The starting design was a nanobody directed at a PRC-barrel domain containing protein from Euryarchaeota. Every structure and binding effect described here is a computational prediction, and none was measured.

Target sequence: MKTSDIIGKKVFDINANEVGKVSYIDFDLMDGVVNSIGISIGLMKKKIEIKPEDIKTVGDTIILNISKDEIL

Starting nanobody: QVQLVESGGGLVQPGGSLRLSCVASGFTSSLYDMNWFRQAPGKEREFVAGVFVLIDEIYYADSVKGRFTVSRDDAKNTVYLQMNSLKPEDTGVYYCKRHDYSRRESLWGQGTQVTVSS

Here is the predicted structure of the unmutated complex.
Amino acid sequence: MKTSDIIGKKVFDINANEVGKVSYIDFDLMDGVVNSIGISIGLMKKKIEIKPEDIKTVGDTIILNISKDEIL
Amino acid sequence: QVQLVESGGGLVQPGGSLRLSCVASGFTSSLYDMNWFRQAPGKEREFVAGVFVLIDEIYYADSVKGRFTVSRDDAKNTVYLQMNSLKPEDTGVYYCKRHDYSRRESLWGQGTQVTVSS
């Protein structure tokens, strides 16, 4: 049984500004790690990748440890 | 001092069940994952199942999907691997691994032997 569905969760920066939504996860199952998290921004289908260490918390939404300006 | 301790391995007949435990101590980071790996003699260590706490997801290797279940008891800092419908191909040393994303480091337990034989 799978736990939660992280795809589509909203992502907010350290200041609670909305960044986008989770679009994909880049896994390395041979080493058992997450390499990056892909975030879709707006209707333009622009996507950015964040590093796992930039995540502060994961719940109903994702909160980052960095500001939106540092991502863009 | 940080450490991971696996337990629950043993000898079991095909079709049997075992529950493995991995107790973590001394860790302070919340940016981590805890995974189960296994290694059969003469083979490379392979991923079995993992709790990706970083993203609140659980994932299983195809070879164990539907037979193995991962669970957590956060009060005990413990991750479990419930192994049902065991096959001889499941024989190996099972390792618990914790990856800390802040330090980009993985720590491995010493392993627990699982033997499935008639």

Residues are numbered sequentially along each chain, without an antibody numbering scheme. The nanobody used its framework as well as its three CDR loops. Framework residues Phe37 and Phe47, with Asn35 of CDR1, covered the target's Leu29 to Gly32. In CDR2, Phe52, Leu54 and Ile55 lay on a largely nonpolar surface including target Ile6, Ile25, Phe27 and Val34. In CDR3, Lys97 and Tyr101 hydrogen-bonded to the target's backbone, and Arg104 formed a salt bridge with its Glu53. This design was the first parent sequence, on which mutants were built until one surpassed it.

## D56V/R104F

With D56V/R104F included, the binder was predicted to underperform the parent sequence. Its Asp56 had only grazed target Thr3, while Arg104 had paired with target Glu53, despite lying near the like-charged Lys51. Phenylalanine cannot form that salt bridge, a plausible cost, but the mutant had no reliable pose to inspect.

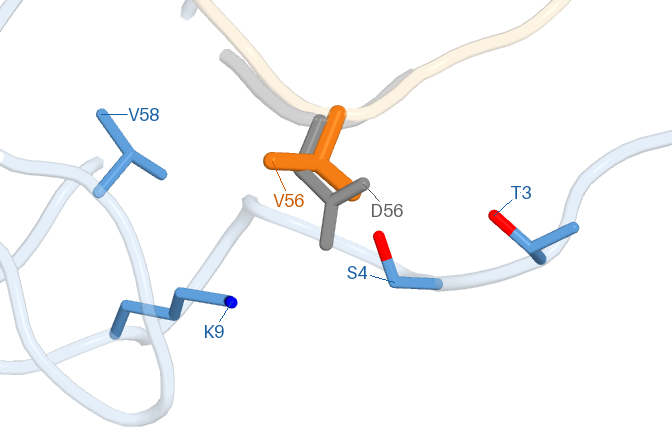
D56V near target Thr3, Ser4, Lys9 and Val58, with the old side chain gray, the new one orange and target residues blue. In every panel, a dashed line is a polar contact in that particular model; only those that persist from model to model count as bonds in the text.

## D33Q/E57L/S102R

In the D33Q/E57L/S102R mutant, predicted recognition of the target was better. Binder Glu57 had bonded to target Ile6's backbone but sat near the negative Asp5; leucine removed that likely repulsion and packed against target Thr3 and Ile25. Unlike serine, Arg102 reached the backbone of target Glu53 and Ile55, forming hydrogen bonds, and Gln33 settled against target Gly32. Any of the three could have helped, and all were carried forward.

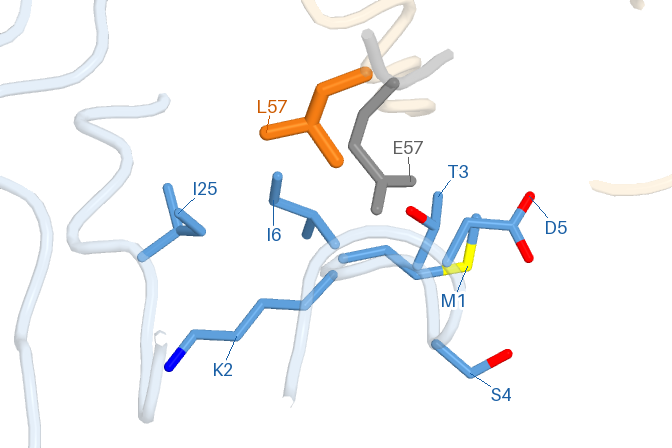
E57L beside target Met1 through Ile6 and Ile25.

## Y101D/R104K

When Y101D/R104K was introduced, the model showed looser binding. Binder Lys104 preserved the salt bridge to target Glu53. Tyr101, however, had covered target Val33, Val34 and Pro52 and bonded to Val34's backbone, whereas aspartate retained only Pro52. A small, charged side chain probably suited this nonpolar patch poorly.

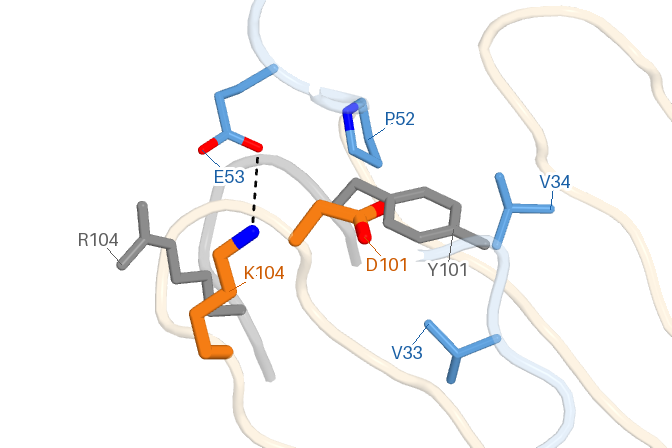
Y101D and R104K with target Val33, Val34, Pro52 and Glu53.

## F52L/K97M

Carrying F52L/K97M, the binder was expected to fall short of the parent sequence. Its Leu52 touched target Val34 and Pro52 just as phenylalanine had, while Met97 could not reproduce lysine's hydrogen bond to target Asp31's backbone. Binder Tyr101 also lost its packing on Val34. The cost may have been spread over several contacts.

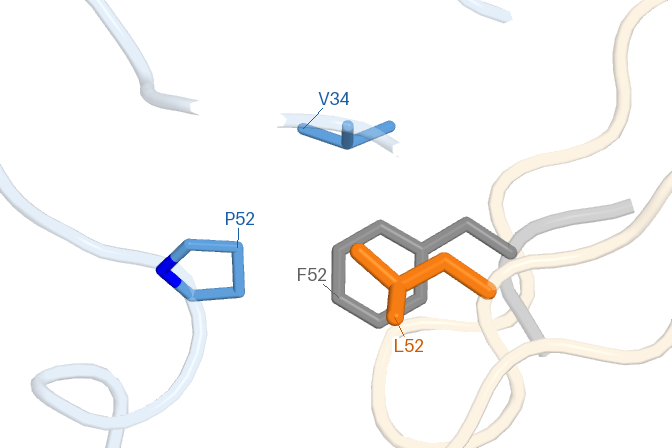
F52L against target Val34 and Pro52.

## L54K/Y101I

In the L54K/Y101I mutant, computed recognition was poorer. Binder Lys54 traded leucine's packing on target Ile55 and Val58 for a backbone hydrogen bond to Ile55 and contact with Lys56. Ile101 kept only target Pro52, and neighbouring Arg102 lost both backbone bonds. Binder Gln33 picked up target Val33 and Val34, apparently without making up the difference.

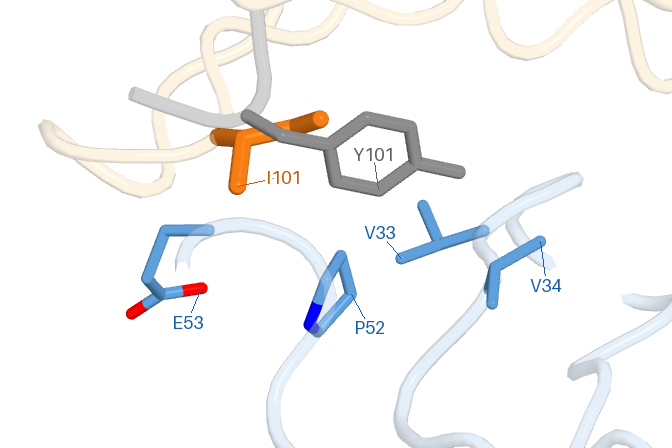
Y101I beside target Val33, Val34, Pro52 and Glu53.

## L31V/I55M

Introducing L31V/I55M gave tighter predicted binding. At binder position 55, methionine kept isoleucine's contacts with target Ile6 and Val58 and added target Ile37 and Ile55. Its longer, flexible chain may have fitted this hydrophobic cluster better. The shorter Val31 largely withdrew from target Glu53, against which binder Arg102 now packed. Both mutations entered the parent sequence, although Lys97's bond to target Asp31 was lost.

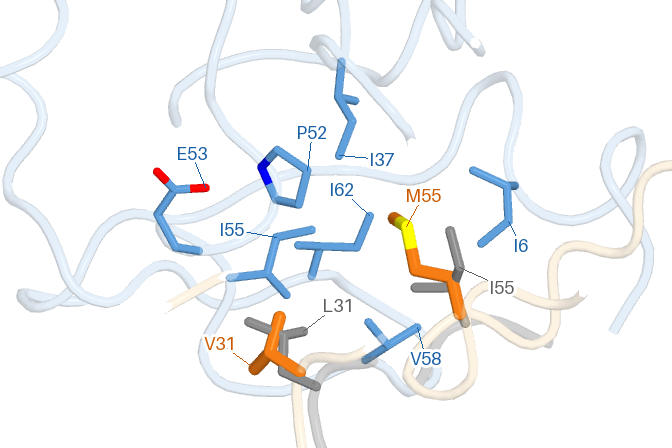
I55M and L31V among target Ile6, Ile37, Pro52, Glu53, Ile55, Val58 and Ile62.

## N35Y/L57S

With N35Y/L57S present, the binder was predicted to do far worse than the parent sequence, and no dependable pose emerged. Its Asn35 had fitted against target Gly32 and bonded to its backbone, while Leu57 had covered target Thr3, Ile6 and Ile25. Tyrosine may have been too bulky for the first site, and serine too small and polar for the second.

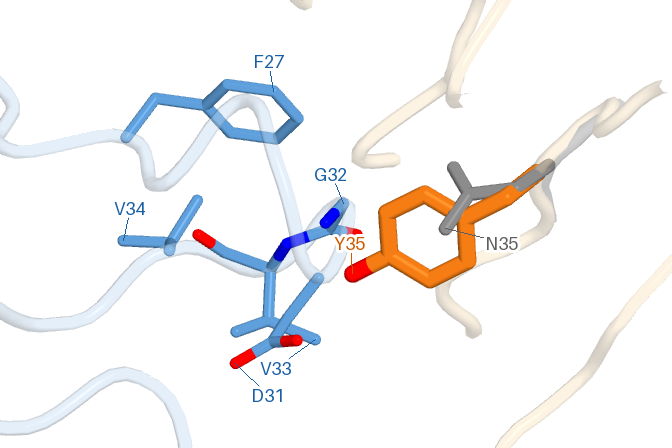
N35Y laid onto the parent's pose, near target Phe27 and Asp31 through Val34.

## L57E/D100S

For L57E/D100S, modelled recognition was poorer. Binder position 100 made no steady contact with either side chain, which pointed to position 57. The restored glutamate still touched target Ile6 and Ile25 and hydrogen-bonded to Ser4 and Ile6's backbone, but it left Thr3, and binder Asp56 lost hold of target Met1. The new bonds probably did not repay placing a charge on a nonpolar surface.

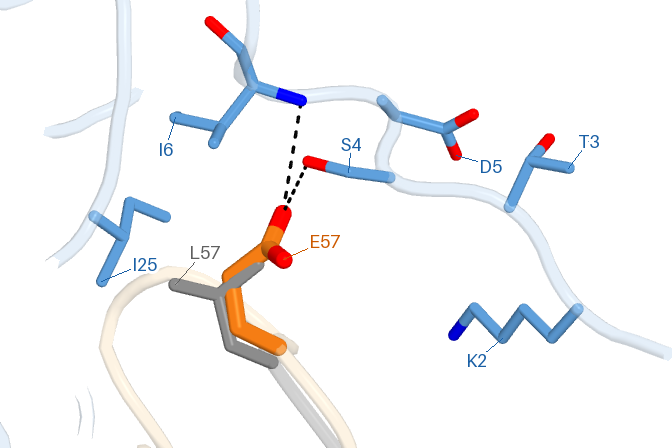
L57E beside target Lys2 through Ile6 and Ile25.

## Y59H/K97H

Once Y59H/K97H was introduced, the prediction was for tighter binding. Binder His59 rested on target Phe27 as tyrosine had, and His97, like lysine, only brushed target Asp31. Binder Phe52 gained contact with target Ile55, but the contacts did little to explain the improvement. Both histidines were carried forward.

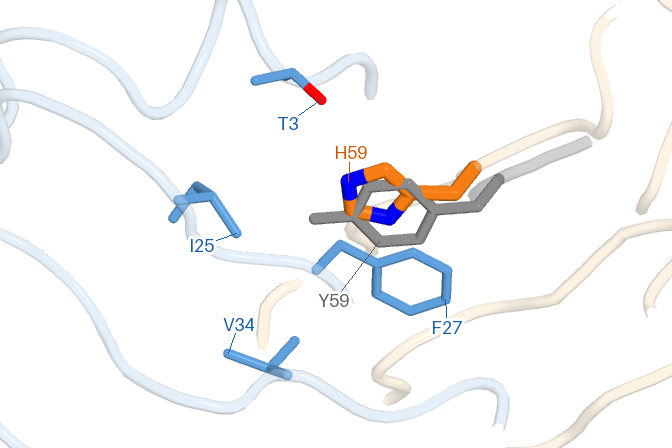
Y59H near target Thr3, Ile25, Phe27 and Val34.

## Y101G/R102P

With Y101G/R102P included, the binder was expected to lag far behind the parent sequence, and it could not be placed with confidence. Glycine removed the ring that had covered target Val33 and Pro52. Proline replaced an arginine that had packed on target Glu53 and bonded to Ile55's backbone. Together they may also have reshaped CDR3, since glycine loosens a backbone and proline restricts it.

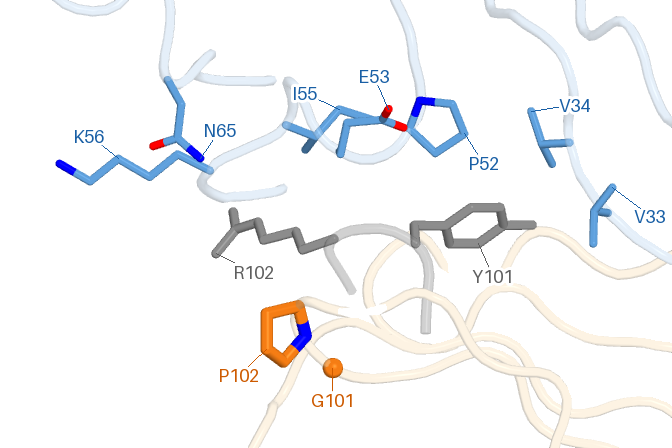
R102P and Y101G laid onto the parent's pose, near target Val33, Val34, Pro52, Glu53, Ile55, Lys56 and Asn65.

## L54F/R102H

In the L54F/R102H mutant, predicted recognition was weaker. Binder His102 reproduced arginine's contacts with target Glu53 and Ile55. Phe54 kept target Val58 but lost Ile55, as did binder Phe52 and Met55. The larger ring may have disturbed how CDR2 sat on this patch.

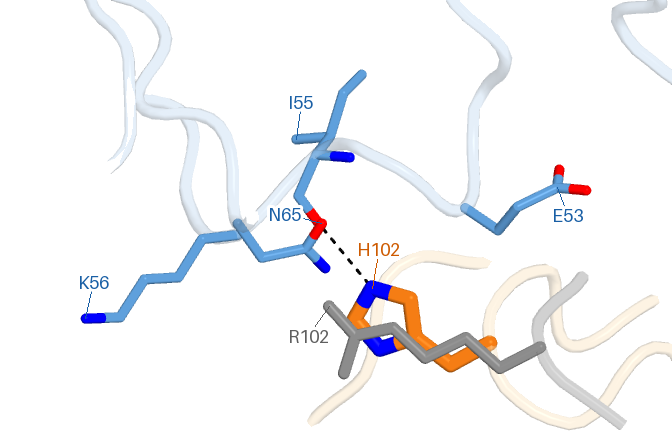
R102H with target Glu53, Ile55, Lys56 and Asn65.

## D56V/Y101G

Introducing D56V/Y101G led to much looser computed binding. Binder Asp56 had packed on target Met1 and bonded to its backbone, whereas valine merely grazed Asp5. Gly101 gave up tyrosine's packing on target Val33 and Pro52 and its bond to Val34. Binder Arg102 also lost its bond to target Ile55, so two loops appeared to have loosened at once.

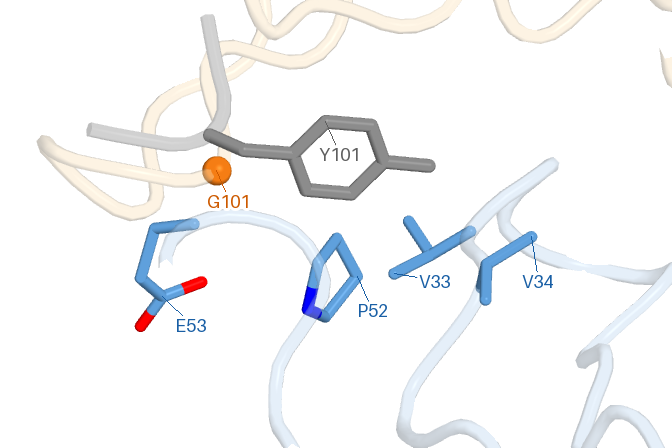
Y101G beside target Val33, Val34, Pro52 and Glu53.

## Q33T/I58T

Bearing Q33T/I58T, the binder was predicted to fall well below the parent sequence. Both original residues had touched the target only lightly. Thr33 gained a bond to target Gly32's backbone, and Thr58 made no steady contact. Elsewhere, binder Phe37 left target Asp31, and Phe52 and Met55 left target Ile55. The local changes did not explain so large a drop.

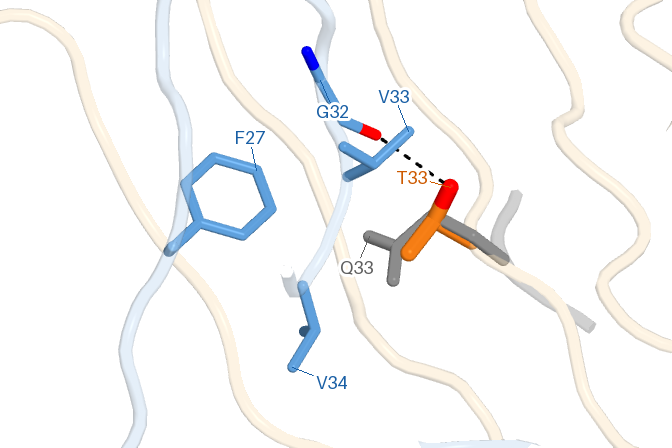
Q33T near target Phe27, Gly32, Val33 and Val34.

## N35R/Y101R

For N35R/Y101R, predicted recognition was far poorer, with no trustworthy pose. Long, charged side chains replaced both the asparagine bonded to target Gly32 and the tyrosine lying over target Val33 and Pro52. As with N35Y, crowding near Gly32 was plausible, though neither mutant changed binder position 35 alone.

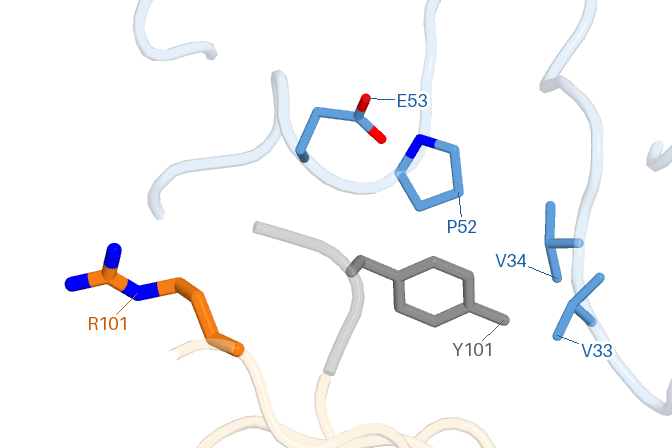
Y101R laid onto the parent's pose, near target Val33, Val34, Pro52 and Glu53.

## L54I/H59Y

When L54I/H59Y was introduced, the model showed tighter binding. Binder Ile54 kept leucine's contacts with target Ile55 and Val58, and the restored Tyr59 stayed on target Phe27. Binder Val31 gained target Pro52 and Leu57 regained target Ile6, while Met55 lost target Ile55, suggesting a subtle repacking. Both mutations were kept. Tyrosine's return also hinted that His59 had not been essential to the earlier gain.

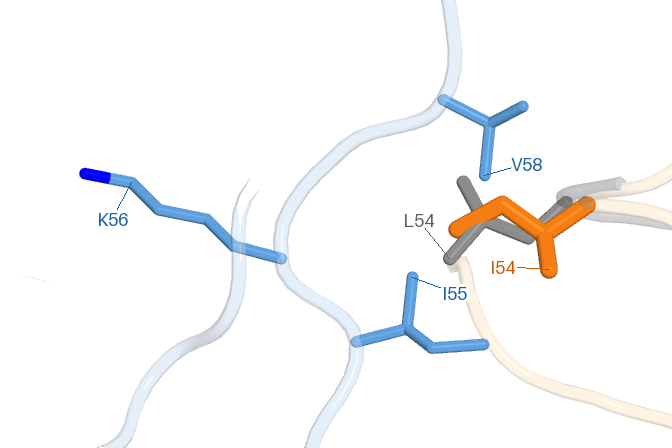
L54I against target Ile55, Lys56 and Val58.

## F52V/Y59F/Y101R

With F52V/Y59F/Y101R in place, the binder was expected to trail the parent sequence. Its Val52 kept target Pro52 but lost Val34 and Ile55, while Phe59 added target Thr3 and Ile25 to Phe27. Arg101 preserved the bond to target Val34's backbone and formed a salt bridge with Glu53, yet stopped packing on Val33 and Val34. Lost nonpolar coverage probably outweighed the gains.

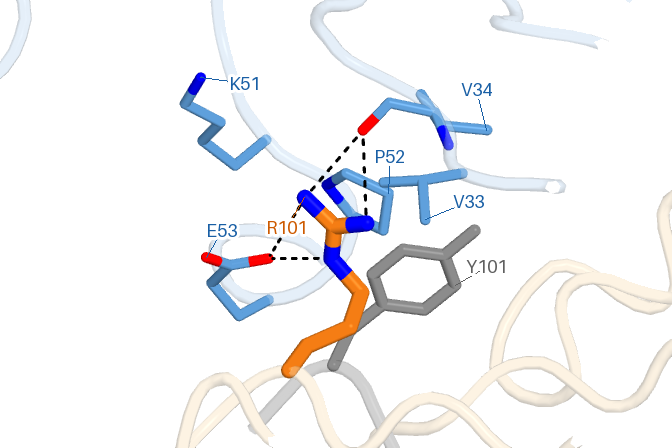
Y101R with target Val33, Val34, Lys51, Pro52 and Glu53.

## L57I/Y59K/Y101L

In the L57I/Y59K/Y101L mutant, computed recognition was much poorer. Binder Ile57 held target Ile6 and Ile25 but lost Thr3, and Lys59 brought a charge to target Phe27 and Leu29. Leu101 retained only target Pro52, losing tyrosine's other packing and its backbone bond. Hydrophobicity alone seemed insufficient there, though all three mutations may have contributed.

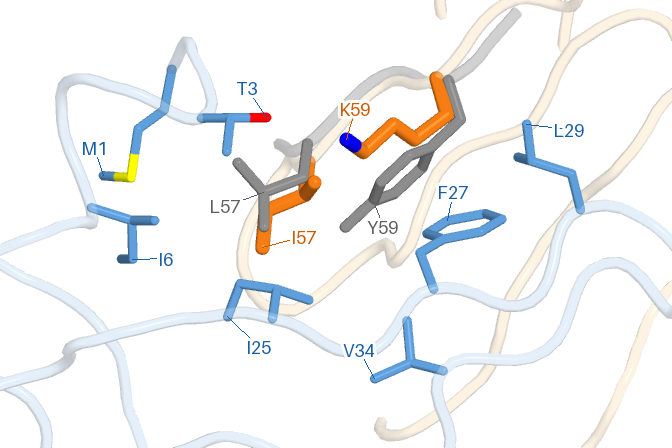
L57I and Y59K near target Met1, Thr3, Ile6, Ile25, Phe27, Leu29 and Val34.

## What the target wanted from a binder

The best design was the parent sequence produced by L54I/H59Y. It differed from the start by L31V/D33Q/L54I/I55M/E57L/K97H/S102R, had a confidently modelled interface, and was predicted to bind far better.

Final sequence: QVQLVESGGGLVQPGGSLRLSCVASGFTSSVYQMNWFRQAPGKEREFVAGVFVIMDLIYYADSVKGRFTVSRDDAKNTVYLQMNSLKPEDTGVYYCHRHDYRRRESLWGQGTQVTVSS

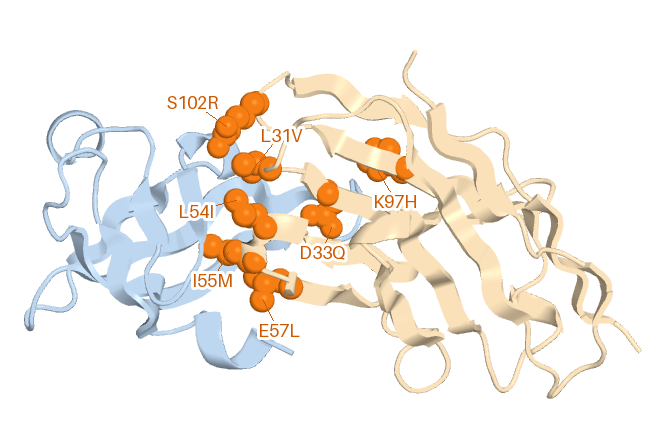
The final complex, with the target pale blue, the binder pale orange and side chains that differ from the start as orange spheres.

The predictions favored broad nonpolar coverage, secured by hydrogen bonds to the target's backbone. In CDR2, that meant Phe52 over target Val34, Pro52 and Ile55, an aliphatic residue at 54 against target Ile55 and Val58, Met55 on target Ile6, and Leu57 across target Thr3, Ile6 and Ile25. A ring at binder position 59 suited target Phe27, and framework Phe37 and Phe47 covered the target from Phe27 to Gly32.

Compact, polar Asn35 was favored against target Gly32, with Gln33 alongside. In CDR3, Tyr101 combined wide packing with a bond to target Val34's backbone, and every mutant that replaced it was predicted to be worse. Beside it, Arg102 bonded to target Ile55's backbone and the positive Arg104 paired with target Glu53.

The predictions argued against bulk at binder position 35, smaller residues at 52, lysine or phenylalanine at 54, polar residues at 57 and replacement of Tyr101. Because mutations always came in groups, each preference remained an inference, best supported where it recurred, as at positions 57 and 101.